The surface our binder covers is centred on the exposed face of a helix near the N-terminus of the target, a cytidine deaminase from Actinomycetota. Small hydrophobic side chains lie among charged ones here, and a short strand runs alongside. The binder is a nanobody, numbered sequentially along its chain.

Target sequence: MSIDWEALRVAAREAMTHAYAPYSKFPVGAAALVDDGRIVTGCNVENASYGLGLCAECGLVSALHASGGGRLVAFTCVDGHGELLMPCGRCRQLLFEHGGRDLLVETPDGPMRMDGFLPFAFGPDDLSR

Starting nanobody: EVQLVESGGGLVQPGGSLRLSCAASGFTFSEAIMAWFRQAPGKEREFVAESKRGREPIYGASVVGRFTMSRDDSKNTVYLQMNSLRAEDTAVYYCAAYAEPVPGAYQLYWGQGTLVTVSS

Here is the predicted structure of the unmutated complex.
């Protein structure tokens, strides 16, 4: 039941080395533990048209479903120096959809629940009203 | 079975140097990410360095510029050259391997550790 945060960090740094970030020079890698024990990863992929860039979390969620679906239970994200990054607001909503309130996100102060990042989040239950 | 055996730890004076080795078996070494971590008493385990074949190593901020990681794929061995050692480098140093003995299920495997003491 314990989460191997070091293994997630290794996976995130590896993903970061594959990033396509020629414009910002700011590569990002992300890794998450799935509820079935898989580790899924993603890296940012920039575009010359800045509105079309893909964050690492986009690729991660796509990989989750391409490899069989499931729920995210732990998430970490690193920059080009291997240092922790907090997900941006859009990506917090994306992670919330696939991990919910209980998803643990690694922070410099230790793991934090997703509902600490996105309190009162809009979610699937709101659509079923 | 994955085995990682560290050696080369010991007592060294501040400013000195030490070289650690880690011999690996039980997985495809050339495809693994090999790493060094350390844990000082009462502290969380800290990332030190990692190496993957075909790219430059990645180092933790506290050791960059002082430590150098290398690998010898012919001997399934990684090394950590530690220079300009400081008292805060005192720790048990662990070799680790991020490997996939079961396809699709990467895990981090750990050695037993070797103690490095930096003291006058």
């Amino acid at each position: 039941m314990s989460i191997d945060w070091e293994a997630l960090r290794v996976a995130a740094r590896e993903a970061m080395t594959h990033a396509y970030a020629p414009y910002s020079k700011f590569p990002v890698g992300a890794a998450a533990l799935v509820d079935d024990g898989r580790i899924v990863t993603g890296c940012n992929v920039e575009n010359a048209s800045y509105g079309l860039g893909l964050c690492a979390e986009c690729g991660l969620v796509s990989a989750l479903h391409a490899s069989g679906g499931g729920r995210l239970v732990a998430f970490t994200c690193v920059d080009g120096h291997g240092e922790l990054l907090m997900p941006c607001g859009r990506c917090r909503q994306l992670l919330f959809e696939h991990g919910g309130r209980d998803l643990l996100v690694e922070t410099p102060d230790g793991p934090m629940r997703m509902d600490g990042f996105l309190p009162f989040a809009f979610g699937p239950d709101d659509l079923s009203r | 079975e994955v085995q990682l055996v560290e050696s080369g730890g010991g007592l060294v004076q501040p400013g000195g140097s030490l070289r650690l080795s880690c011999a690996a078996s039980g997985f495809t070494f050339s495809e693994a990410i090999m790493a060094w971590f350390r844990q000082a008493p009462g502290k969380e385990r800290e990332f030190v360095a990692e190496s993957k074949r075909g790219r430059e190593p990645i180092y933790g901020a506290s050791v960059v510029g002082r430590f150098t990681m290398s690998r010898d794929d012919s001997k399934n061995t990684v090394y950590l050259q530690m220079n300009s050692l400081r008292a805060e480098d005192t720790a048990v140093y662990y070799c680790a391997a991020y490997a996939e003995p079961v396809p699709g299920a990467y895990q981090l495997y750990w050695g037993q550790g070797t103690l490095v003491t930096v003291s006058s």

Every structure we look at is a prediction, and every effect on binding is computed from those models rather than measured.

At the start, the nanobody's CDR2 faces the target's charged side chains: Glu50 pairs with target Arg13, while Lys52 and Arg55 pair with target Glu14. Binder Phe47 and Ile58 also lie against Arg13. Ile33 in CDR1 and Tyr98 in CDR3 cover target Val10, and binder Phe37, Leu108 and Trp110 gather around target Glu6.

## Trial 1: Position 99

We begin in CDR3 with Ala99→Ile, which is predicted to be advantageous. Neither side chain keeps a steady contact with the target, so the contacts do not explain the gain. A branched residue might help to support the loop, but that is conjecture. Ile99 is carried forward.

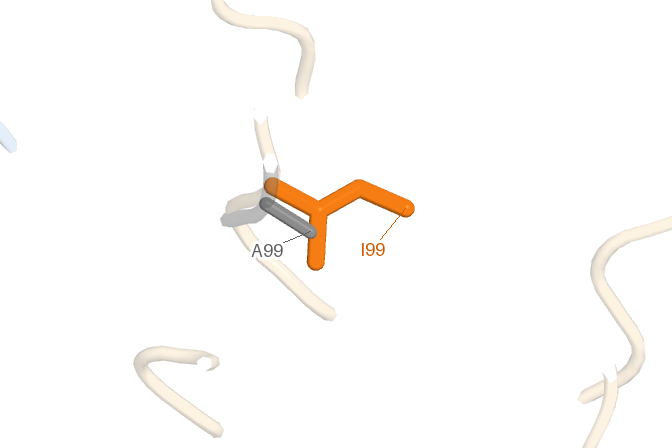
Ala99→Ile, with the old side chain gray and the new one orange; target residues, blue in these close-ups, are too distant to appear here. Only one of the repeated predictions is pictured each time, with dashes for its possible hydrogen bonds; the text follows the consensus of the predictions, so the two can differ.

## Trial 2: Positions 98, 102 and 107

Together, the CDR3 substitutions Tyr98→Phe, Val102→Ile and Gln107→Arg are expected to reduce affinity. Phe98 keeps the tyrosine's contacts with target Ala7 and Val10 and adds Ala11, while positions 102 and 107 make no lasting contact before or after. Binder Gly104 even gains a backbone hydrogen bond with target Ile39. None of this accounts for the setback, and we cannot assign it to one substitution. All three are dropped.

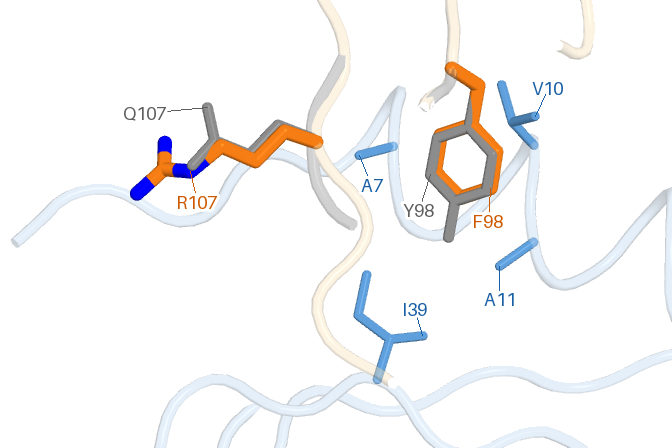
Tyr98→Phe and Gln107→Arg, shown with target Ala7, Val10, Ala11 and Ile39.

## Trial 3: Positions 50, 52 and 55

In CDR2, the combination of Glu50→Asp, Lys52→Arg and Arg55→Thr is predicted to be severely damaging. The original residues form the salt bridges to target Arg13 and Glu14, and the variant has no reliable placement on the target. Two substitutions keep their charge but change shape, and the third removes a charge. This charged cluster seems sensitive, though we cannot yet say where.

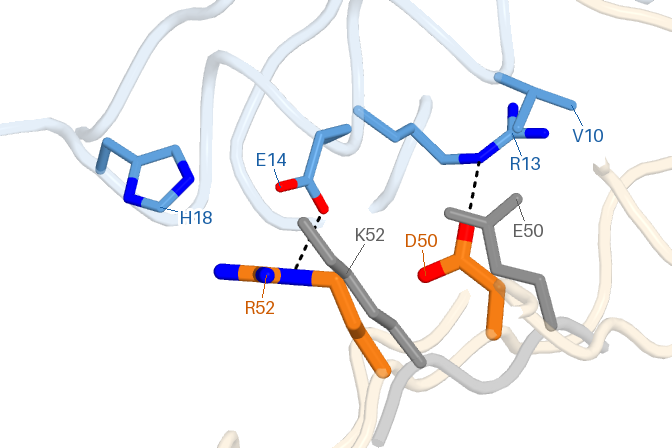
Lys52→Arg and Glu50→Asp, shown with target Val10, Arg13, Glu14 and His18.

## Trial 4: Position 55

Arg55→Lys, on its own, is expected to reduce affinity. The arginine forms a salt bridge with target Glu14 and rests on Thr17; the lysine loses that bridge and only grazes Thr17 and His18. Positive charge alone is apparently insufficient. Arginine's longer reach and flat guanidinium group probably suit the glutamate better, and we keep it.

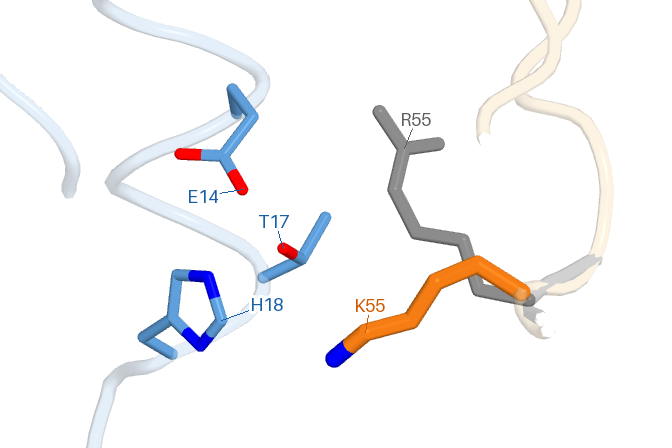
Arg55→Lys beside target Glu14, Thr17 and His18.

## Trial 5: Position 108

Back in CDR3, Leu108→Tyr is predicted to be damaging. Leucine touches target Glu6 and Ala7, whereas tyrosine keeps only Glu6. Other binder residues lose contacts too: Ile33 with Glu14, Tyr98 with Ala7 and Trp110 with Glu6. New ones form with target Met16 and His81, but evidently do not compensate. The larger ring may be nudging the nanobody away from its fit on the helix, so Leu108 stays.

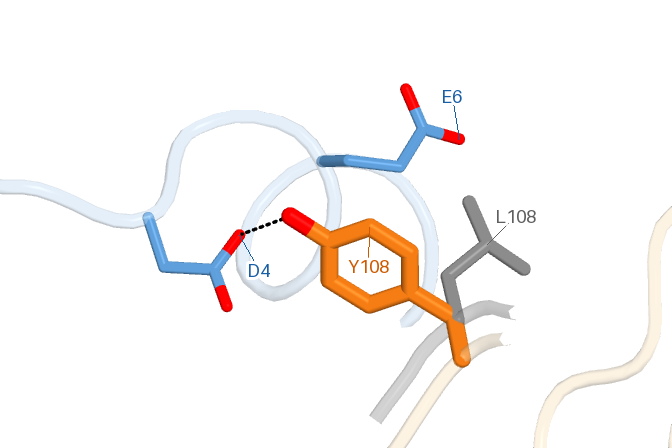
Leu108→Tyr near target Asp4 and Glu6, with the old binder laid onto the new pose.

## Trial 6: Position 104

With Gly104→Gln, also in CDR3, we expect a large reduction in affinity. The glycine lightly brushes the target strand at Gly37, Arg38 and Ile39. Glutamine makes only a glancing contact with Asp36, although binder Tyr106 now settles against Ile39. Glycine may matter because it lets the loop bend or approach the strand closely, and it is retained.

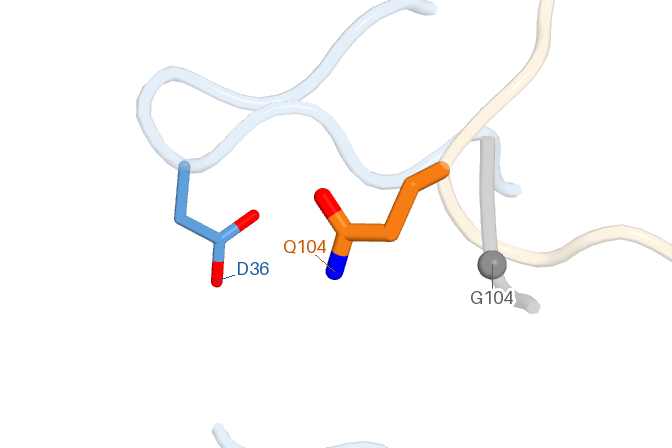
Gln replacing Gly104 near target Asp36, with the old binder laid onto the new pose.

## Trial 7: Position 55

Arg55→Ser is predicted to be highly damaging. The salt bridge to target Glu14 and the contact with Thr17 both disappear, and serine finds nothing lasting in their place. Being short and neutral, it presumably can neither span the gap nor offset the glutamate's charge.

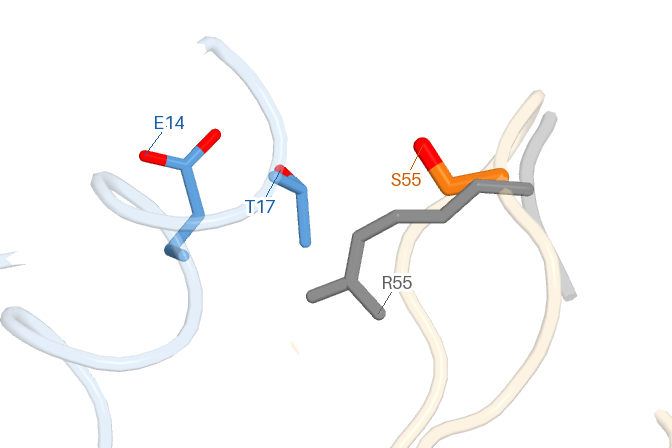
Arg55→Ser, shown with target Glu14 and Thr17.

## Trial 8: Position 58

Elsewhere in CDR2, Ile58→Gln is expected to reduce affinity sharply. Isoleucine lies against target Arg13, and with glutamine the model no longer settles on a convincing complex. An arginine has a hydrocarbon stem as well as a charged tip. The likely lesson is that Arg13 benefits from hydrophobic cover, which a polar amide supplies poorly.

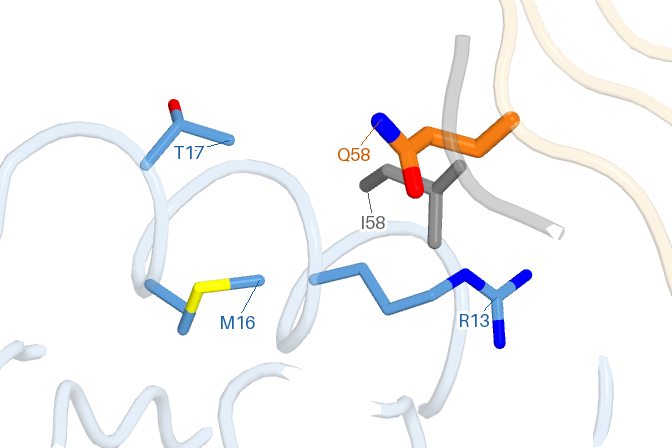
Ile58→Gln beside target Arg13, Met16 and Thr17.

## Trial 9: Positions 98, 104 and 108

Tyr98→Ile, Gly104→Tyr and Leu108→Tyr together are predicted to be very damaging. The original residues cover target Glu6, Ala7 and Val10 and skim the strand; the variant's position is too uncertain for us to read contacts. Tyr108 was unfavorable alone, and so was a different side chain at 104. Either could contribute, and we learn nothing separate about Ile98.

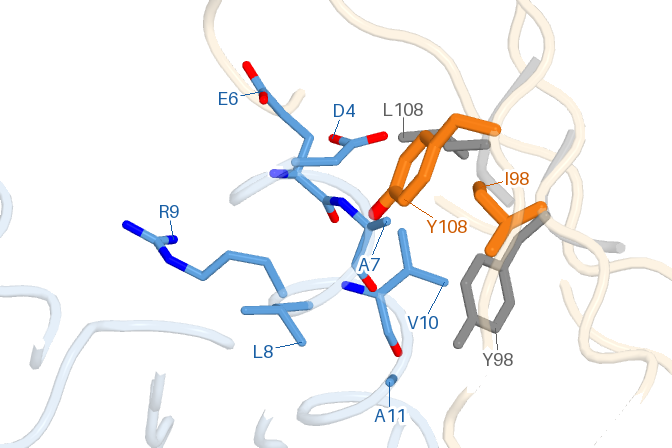
Leu108→Tyr and Tyr98→Ile near target Glu6, Ala7, Val10 and Ala11, with the variant laid onto the earlier design's pose.

## Trial 10: Position 52

For Lys52→Asn in CDR2, the prediction is a steep reduction in affinity. Lysine both lies along target Glu14 and pairs with its charge. Asparagine is shorter and neutral, and no dependable binding arrangement emerges. Arg55 is still present, which suggests that Glu14 needs both of its positive partners.

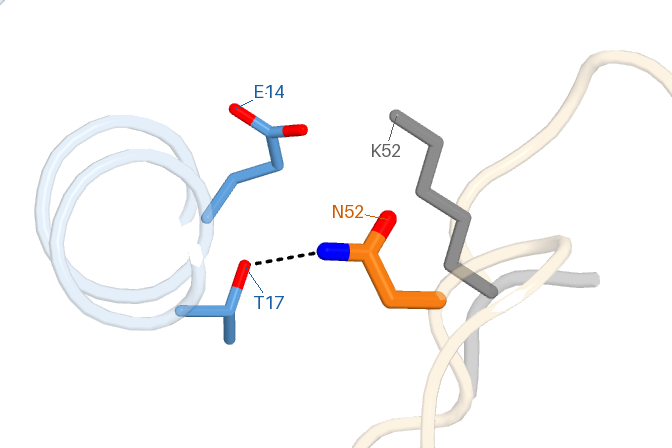
Lys52→Asn, shown with target Glu14 and Thr17.

## Trial 11: Position 55

Arg55→Gln is predicted to be strongly damaging. Where arginine engages target Glu14 and Thr17, the glutamine variant yields no trustworthy complex. Glutamine is longer than serine and can donate hydrogen bonds, but that appears to be no replacement for a salt bridge. The best design so far still carries only Ala99→Ile.

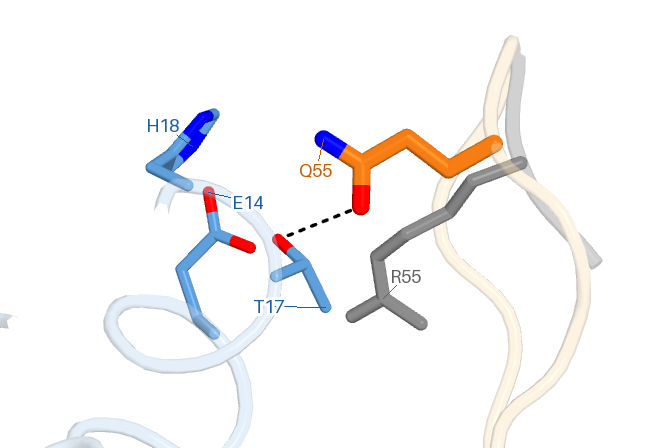
Arg55→Gln beside target Glu14, Thr17 and His18.

## Trial 12: Position 50

Taken alone, Glu50→Asp is expected to enhance affinity. Aspartate keeps the salt bridge with target Arg13 while giving up the glutamate's packing against it, and binder Gly104 gains a backbone hydrogen bond with target Ile39. The shorter acid may hold the charge pair in a way that lets the nanobody sit better. This also points to the substitutions at 52 and 55 as the likelier trouble in trial 3. Asp50 joins Ile99 in the best design so far.

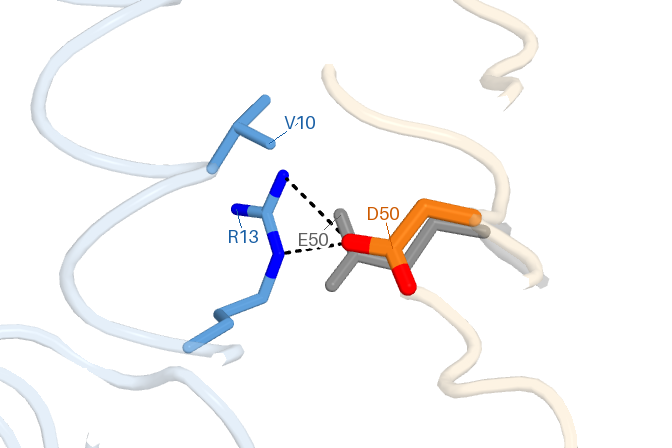
Glu50→Asp, shown with target Val10 and Arg13.

## Trial 13: Position 55

Next comes Arg55→Tyr, which is expected to reduce affinity greatly. Arginine's hold on target Glu14 and Thr17 gives way to a complex that cannot be modelled with confidence. Tyrosine is large and flat, but uncharged. Across the single substitutions here, every neutral residue is heavily penalized and lysine less so, suggesting that both charge and geometry count.

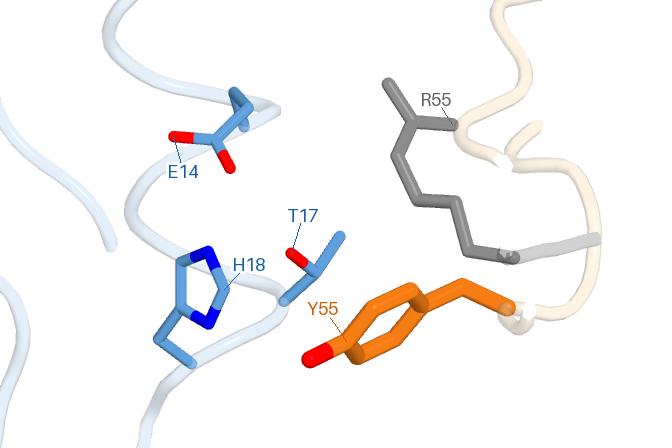
Arg55→Tyr beside target Glu14, Thr17 and His18.

## Trial 14: Positions 33, 50 and 58

Ile33→Val, Asp50→Gly and Ile58→Val, made together, are predicted to be severely damaging. Beforehand, Ile33 touches target Val10 and Glu14, Asp50 pairs with Arg13, and Ile58 rests on Arg13 and Thr17. Afterwards, the nanobody has no well-defined position. Losing the acid is a plausible cause, but both hydrophobic side chains also shrink, and the effects cannot be separated.

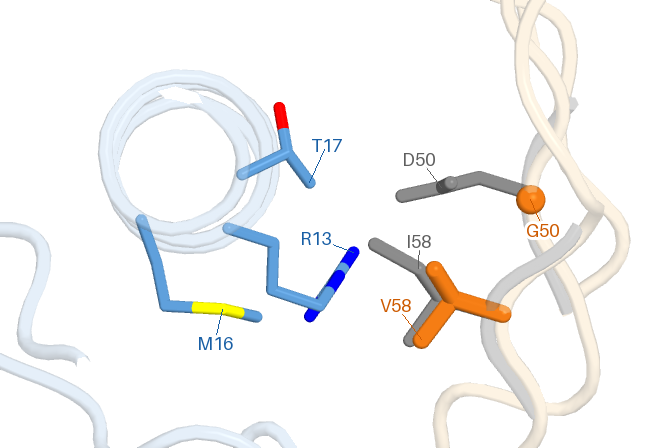
Ile58→Val and Asp50→Gly near target Arg13, Met16 and Thr17, with the variant laid onto the earlier design's pose.

## Trial 15: Position 50

A large reduction in affinity is expected from Asp50→Phe. It removes the acid that pairs with target Arg13, and no credible complex is found. Aromatic rings can stack against arginine, but here the lost charge, the added bulk or both seem to outweigh that possibility. We keep Asp50.

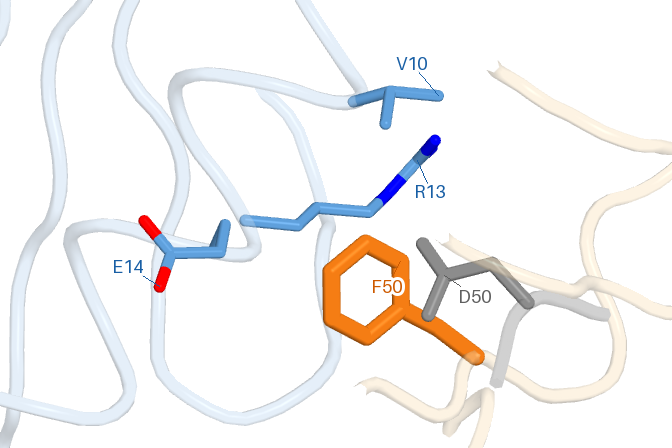
Asp50→Phe, shown with target Val10, Arg13 and Glu14.

## Trial 16: Positions 98, 102 and 105

The CDR3 combination Tyr98→Phe, Val102→Gln and Ala105→Val is predicted to be highly advantageous. Phe98 stays on target Ala7 and Val10 but leaves Ala11. Gln102 reaches target Ser67, where valine had no steady partner. And while Ala105 only skimmed target Gly37 and Arg38, Val105 nestles against Arg38, Val40 and Ser67.

The whole nanobody shifts. In its framework, Phe37 gains target Ala7, Arg45 forms a salt bridge with Asp4, and Phe47 makes a hydrogen bond involving backbone with Glu6. Meanwhile, binder Ile33 lets go of Val10, Phe47 of Arg13 and Arg55 of Thr17. A fuller grip on the strand and the helix bearing Ser67 plausibly explains the gain, but no single substitution can claim it; Phe98, remember, also appeared in the unfavorable trial 2. All three are kept.

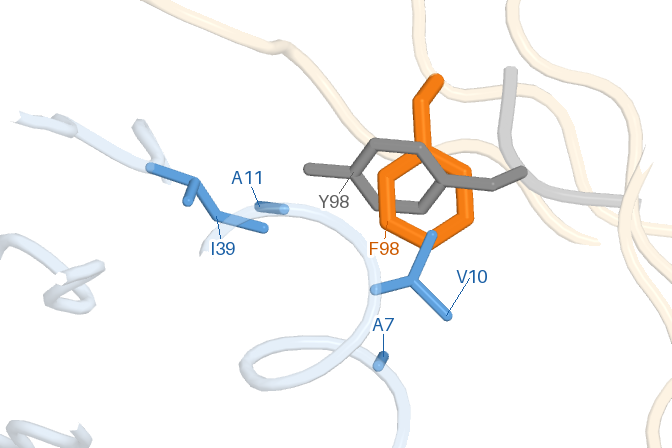
Tyr98→Phe, shown with target Ala7, Val10, Ala11 and Ile39.

## What the target asks of a binder

That last variant is our best overall. It carries Glu50→Asp, Tyr98→Phe, Ala99→Ile, Val102→Gln and Ala105→Val, has a confidently modelled interface, and is predicted to bind far better than the starting nanobody.

Final nanobody: EVQLVESGGGLVQPGGSLRLSCAASGFTFSEAIMAWFRQAPGKEREFVADSKRGREPIYGASVVGRFTMSRDDSKNTVYLQMNSLRAEDTAVYYCAAFIEPQPGVYQLYWGQGTLVTVSS

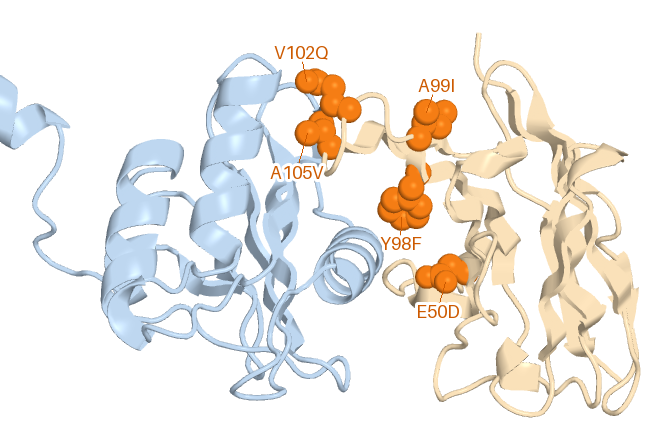
The final complex, with the target pale blue, the binder pale orange and the side chains that differ from the start as orange spheres.

Above all, the predictions favor matching the charges on the target's helix. Target Arg13 wants an acid at binder position 50, preferably aspartate, with hydrophobic Ile58 alongside. Target Glu14 wants both Lys52 and Arg55. The small residues Ala7 and Val10 are covered by an aromatic ring at binder position 98, helped by framework Phe37 and Phe47.

Beside the helix, the favored design lays CDR3 along the target strand. Binder Gly104 and Tyr106 make backbone hydrogen bonds with target Thr41 and Ile39, respectively, and Leu108 now rests on Ile39. A compact hydrophobic Val105 fits against Arg38, Val40 and Ser67, with Gln102 nearby, though these two were only tried as part of a group. Ile99 is favored without touching the target.

What the predictions advise against is removing the CDR2 charges, trading Arg55 even for lysine, putting a polar residue such as glutamine at 58, or adding bulk at 104 or 108.